User: What is the target, and what is its binding site like?

Expert: It is a flavin reductase from Eubacteriales. The site is mostly loops and helices, with several arginines alongside tryptophans and small polar residues.

User: Here is the target: MNRFSPLPATAWNPVFDRIGKDWMLISASDGARENVMTASWGGIGVVWNRPVAVCLIRPERFTFPLAEAASRLALSFLPSSRRDALTFCGRESGRDHPDKFAAAGLTVLHDGGVPYPAEAETVLLCRKLYASDLCAERFLDPEIPRTCYRTGGLHRVYVCEIEKVLKKG

And the starting minibinder: MSPRERRAALDQLFDRGWALYNELMEFMDETGIGTERDYGIANRLVQNYTMAAEASHLEELAHIVQEIEEKLEEVRRRA

Predicted complex (target, then binder):
């Protein structure tokens, strides 16, 4: 007898664990400063017939004005042996660390001015295509603003084309 | 609270929240008691945790650390 079997949503594709459990680094430069932050929310998909990454950045994060000024940014996935860098970059603000890559024990590299860590296993080099702010009145599930935005901090959502993928061999 | 005391409180909360989250995940993985809903709640908590930590939102970070601790106790009671 043929039946569908249930599967947890996060089990059918590794991207859910790659972002939500392994986390990633978002890095950007405004031409004068550069910074890196840890992100555990985001998405990968296809929109407008382009491979895209969806990036969520709160206005309160030090990276926000850099990401705003930049046309491109990088998403980086580190090996599990460098979880220390992800913890550091999620814990510490670039406000307190003028060279946050170095403070995290990371070696910064650049692709056309976009900073990324040499220690990454995979880097997605992206160009912003579209930006929108999450609006409180648009949440159809009221639990989300109650639990995720209790004190404000609605994200800016960037949909970015993935222009280049760097992968260690 | 002085700036020095605030920074110390943030550091303590950062370390405690991280330890509690790892303990929750390890407990659910080792015992097998965690449901899909339990893992979803844990994922939401760690996502809010990382934002509050970078933003140095002391009160929000304290609230999230408490939520992780309560979730860990809830799961332990079911074991």

What evidence is there for comparing mutants?

Expert: All structures and outcomes here are predictions, with no experimental measurements behind them. Each mutant is compared with the working design, the best so far.

User: Binder R44, in helix 2, rests against target T147 and C148. Could R44Q weaken the interaction?

Expert: Yes, weaker binding is predicted. Glutamine cannot be placed reliably, so the contacts offer no explanation.

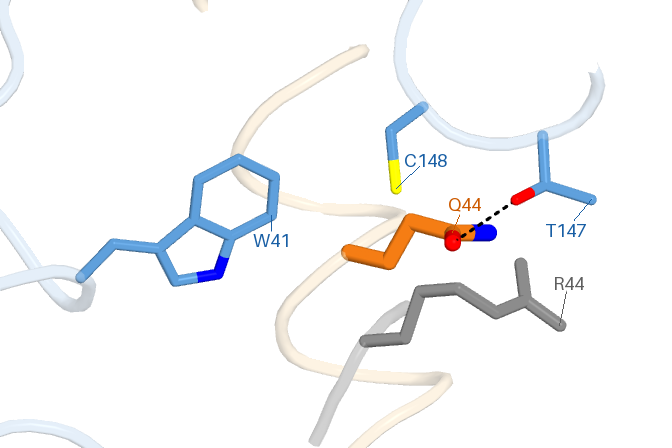
R44Q near target W41, T147 and C148, with the old side chain gray, the new one orange and target residues blue. Throughout, dashed lines are the polar contacts of just the one model drawn; a bond that most other predictions lack is treated as absent in the text.

User: Binder N48, in helix 2, hydrogen-bonds to the target's T147 backbone. Which way does binding move with N48Q?

Expert: Downward, in the prediction. The new pose is uncertain, but the longer amide may overshoot its backbone partner.

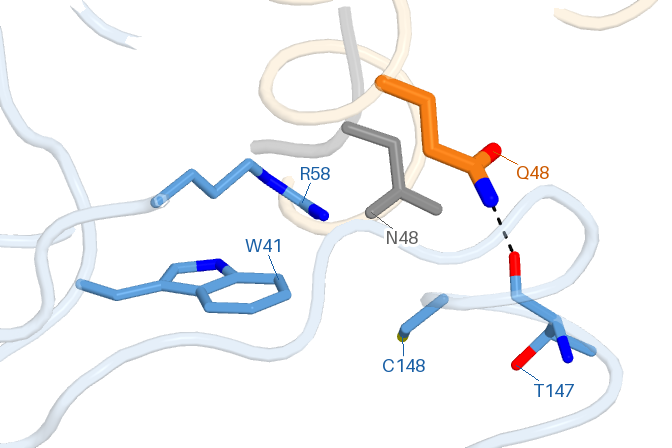
N48Q beside target W41, R58, T147 and C148.

User: Binder M51, in helix 2, lies against target R58. Is M51D likely to harm binding?

Expert: No, it is predicted to help, and it enters the working design. Aspartate keeps that contact and forms salt bridges with target R58 and R61, suggesting that negative charge suits this spot. Elsewhere, binder F14 reaches target T87, and binder M25 and D29 engage target K21.

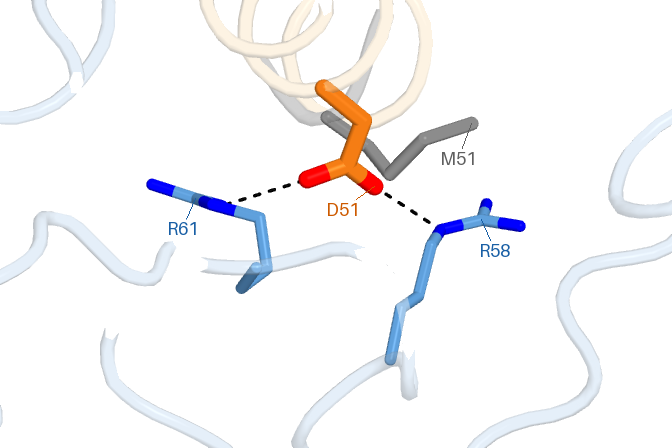
M51D beside target R58 and R61.

User: Binder T50, in helix 2, touches target G90. How would you characterise T50F?

Expert: Predicted binding improves greatly, so the working design now carries M51D and T50F. The ring spans target W23, G90 and R91, probably filling space that threonine leaves empty. Binder N43, A55 and S56 gain contacts with target S40, E60 and R95 respectively, although the recent gains at binder F14, M25 and D29 disappear.

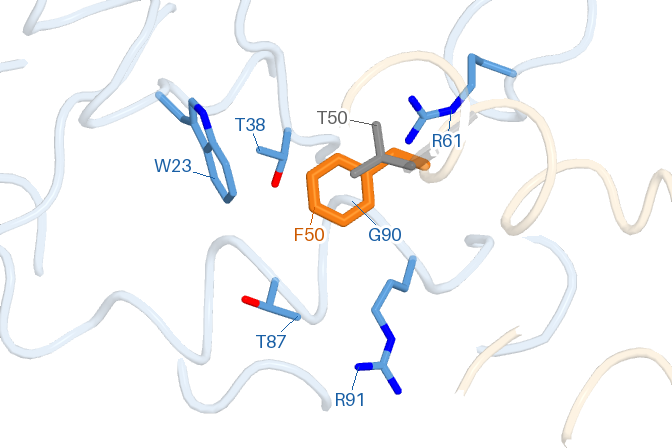
T50F among target W23, T87, G90 and R91.

User: The binder's own E60, in helix 3, forms a salt bridge with target R150 and a hydrogen bond with T151. Would E60M be an upgrade?

Expert: No, a predicted downgrade. Methionine only grazes target R58 and T151, and losing the charge pairing probably outweighs a new contact between binder E54 and target F62.

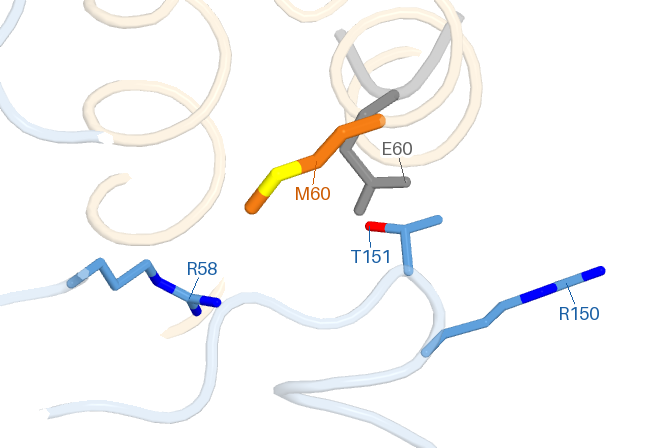
Binder E60M near target R58, R150 and T151.

User: Binder N48 now hydrogen-bonds to target R58 as well as the T147 backbone. Could N48W weaken the interaction?

Expert: Yes, predicted binding falls sharply. No dependable pose emerges, though tryptophan is plausibly too bulky for a position that disfavors even glutamine.

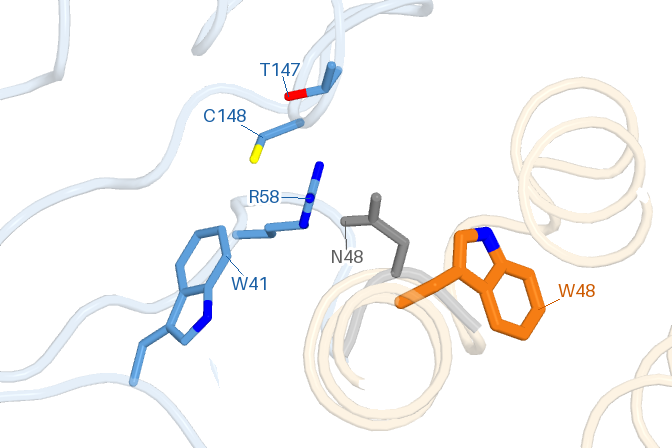
N48W beside target W41, R58, T147 and C148.

User: Binder N43, in helix 2, hydrogen-bonds to target S40. In which direction does N43H take binding?

Expert: Steeply downward, as modelled. Histidine finds no lasting contact with the target, perhaps because its ring cannot reproduce the amide's hydrogen-bond geometry.

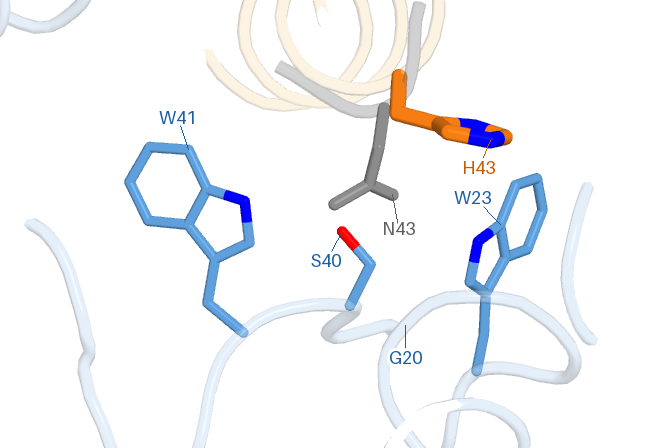
N43H near target G20, W23, S40 and W41.

User: Binder A55, in helix 2, sits against target E60. Is A55R likely to be harmful?

Expert: Yes, harm is predicted. Arginine still touches that glutamate but forms no salt bridge, and binder Q47 loses its bond to the target's S40 backbone. The larger side chain may shift how the helix sits.

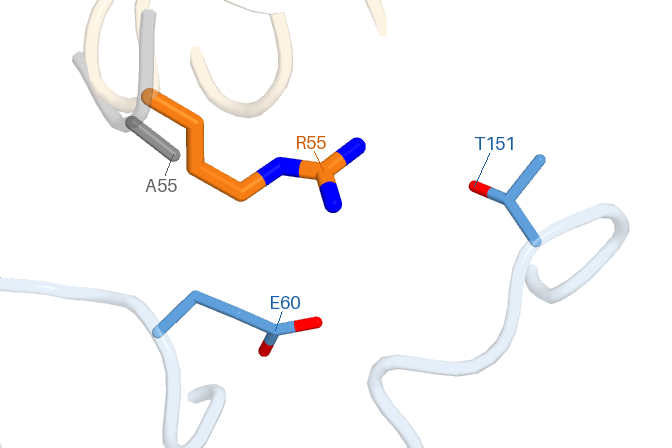
A55R beside target E60 and T151.

User: Binder H63, in helix 3, leans on target R150 and hydrogen-bonds to it. What is the outcome of H63E?

Expert: Computed binding is severely impaired. The new glutamate forms a salt bridge with target R150, but binder E60 loses its own. The neighboring acids may repel each other and compete for the same arginine.

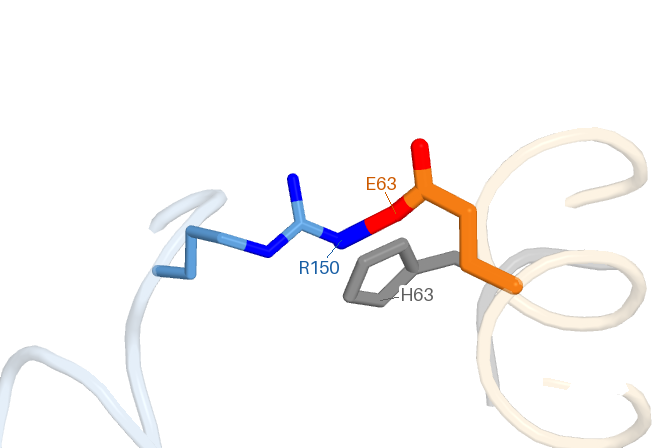
H63E beside target R150.

User: Binder E54, in helix 2, touches target S93, pairs with R61's charge and hydrogen-bonds to the F62 backbone, while its own backbone bonds to target R95. Would swapping in E54M be an upgrade?

Expert: No, a large downgrade is expected. Methionine still lies against target R61 and S93, but the salt bridge and hydrogen bonds vanish, and binder Q47, A55 and S56 also lose contacts. The carboxylate seems to anchor a wider polar network.

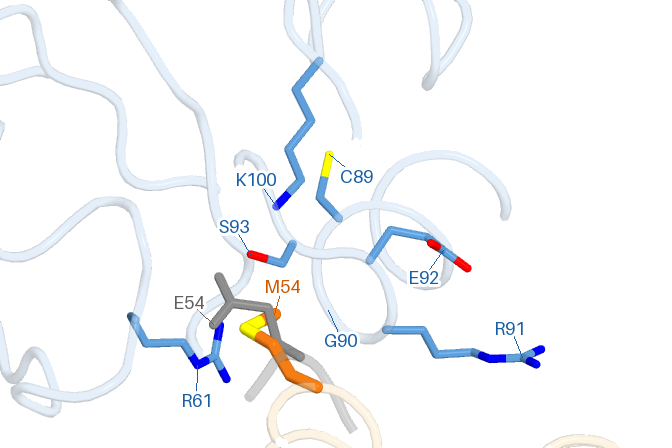
E54M among target R61, R91, E92 and S93.

User: Binder F50 nestles against target W23, G90 and R91. Could F50L weaken the interaction?

Expert: Yes, it is predicted to weaken it greatly. Leucine retains target W23 and G90 but misses R91, and binder E54's backbone bond to target R95 goes. Hydrophobicity is apparently insufficient without the ring's reach and flat face.

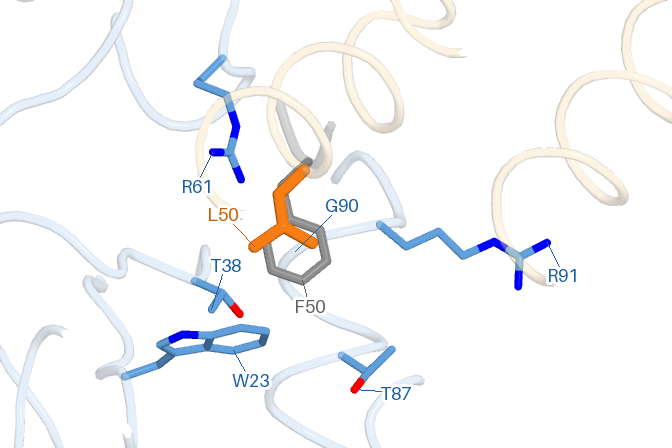
F50L among target W23, T87, G90 and R91.

User: Starting from those same phenylalanine contacts, which way does F50H move binding?

Expert: Downward, by prediction. Histidine still meets target W23, G90 and R91, so the contacts alone do not explain it. Its smaller, more polar ring may be less favorable to bury.

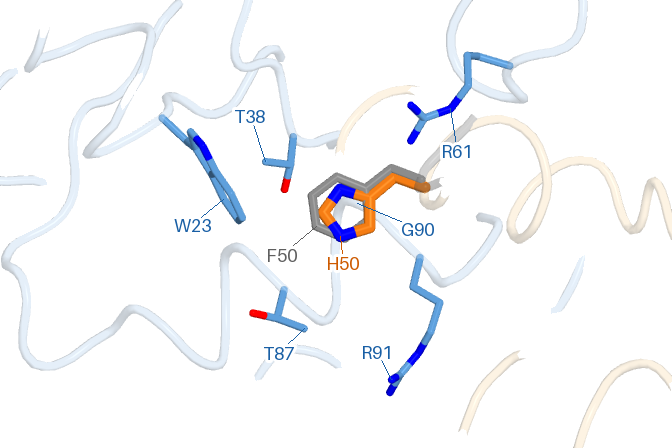
F50H among target W23, T87, G90 and R91.

User: Back at binder N48, with its hydrogen bonds to target R58 and T147, is N48F likely to be harmful?

Expert: Yes, very harmful in the prediction. Phenylalanine loses those bonds and merely brushes target R58, while binder F50 slips off target R91. Together with the glutamine and tryptophan mutants, this suggests that both short length and polarity matter here.

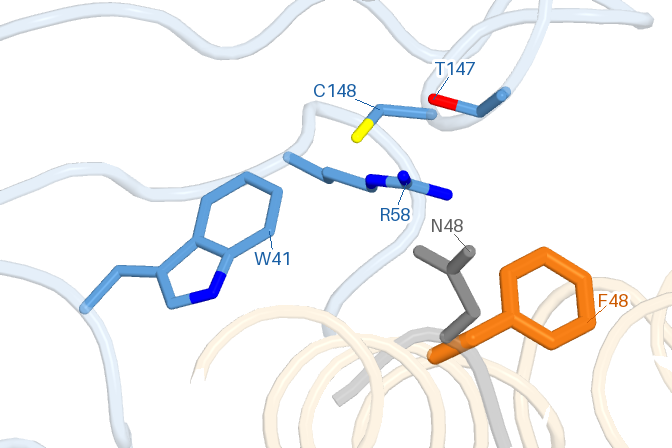
N48F beside target W41, R58, T147 and C148.

User: Binder W18, in helix 1, currently contacts target T87. How would you characterise W18I?

Expert: Modelled binding improves, and W18I joins M51D and T50F in the working design. Isoleucine also touches target T87, while binder E36 and N43 gain hydrogen bonds to the backbone of target T10 and S40 respectively. The benefit may be indirect, with a smaller side chain letting the binder settle.

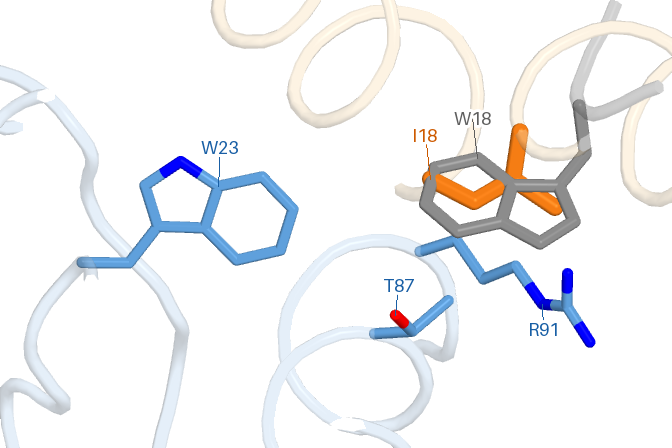
W18I near target W23, T87 and R91.

User: Binder E36, in helix 2, rests on target P8 and A9 and hydrogen-bonds to the backbone of A9 and T10. Would E36R be an upgrade?

Expert: No, it is computed to be a downgrade. Arginine only skims target A9, probably because it cannot accept hydrogen bonds from backbone amides as glutamate can.

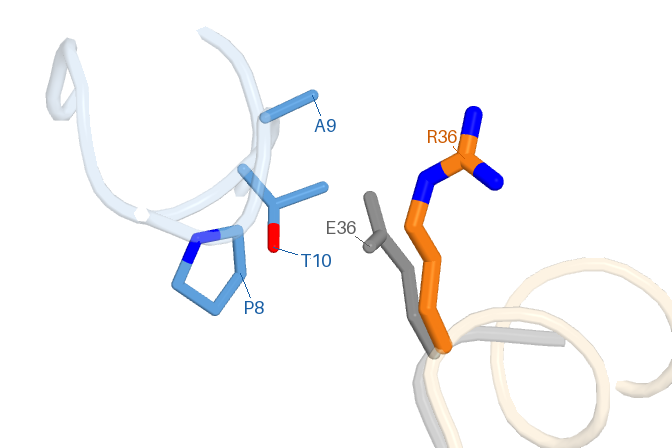
E36R beside target P8, A9 and T10.

User: Could E36M, replacing the same glutamate against target P8, A9 and T10, weaken the interaction?

Expert: Yes, weaker binding is expected. Methionine preserves the packing against target P8 and A9 but not the hydrogen bonds, which again points to their importance. In both mutants, a new salt bridge from binder D29 to target K21 fails to compensate.

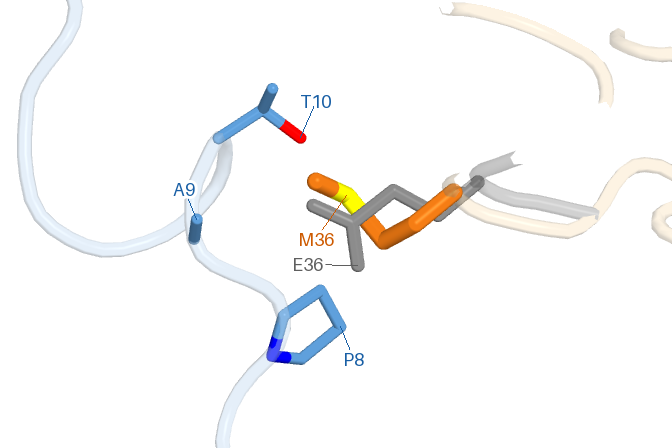
E36M beside target P8, A9 and T10.

User: Binder Q47, in helix 2, touches target W41 and hydrogen-bonds to the side chain and backbone of target S40. Which way does Q47N move binding?

Expert: Neither way: predicted binding is about the same, and the working design keeps glutamine. Asparagine holds target W41 but lets go of S40. Binder N43 trades its bond to that serine's side chain for bonds to target W41 and the G20 backbone, which may offset the loss.

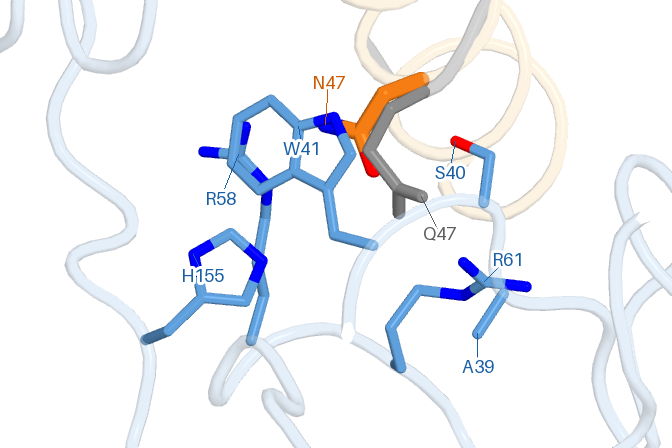
Q47N among target A39, S40, W41 and R58.

User: Which design ranks best overall?

Expert: The one combining W18I, T50F and M51D, which is predicted to bind far better than the start and has a confidently modelled interface.

Its sequence is: MSPRERRAALDQLFDRGIALYNELMEFMDETGIGTERDYGIANRLVQNYFDAAEASHLEELAHIVQEIEEKLEEVRRRA

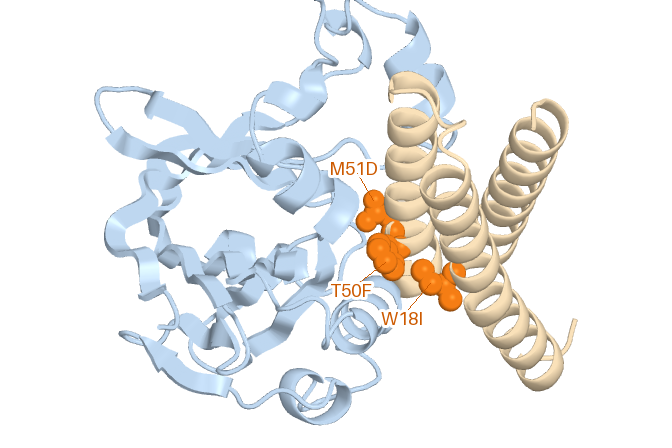
The final complex, with the target pale blue, the binder pale orange and the changed side chains I18, F50 and D51 as orange spheres.

User: What does this target want from a binder?

Expert: The predictions favor an interface carried mainly by binder helix 2. At binder position 50, they prefer a nonpolar aromatic ring against target W23, G90 and R91. They favor acids at binder positions 51 and 54 for the target's R58 and R61 patch, at 60 for target R150, and at 36 for the backbone of target A9 and T10.

Elsewhere on the binder, they favor short amides at 43 and 48, arginine at 44, histidine at 63, small alanine at 55 and isoleucine over tryptophan at 18, while 47 accepts either amide. They disfavor extra bulk at 43, 48 or 55, leucine or histidine at 50, methionine in place of those acids, and another acid at 63 competing for an arginine that already has a partner.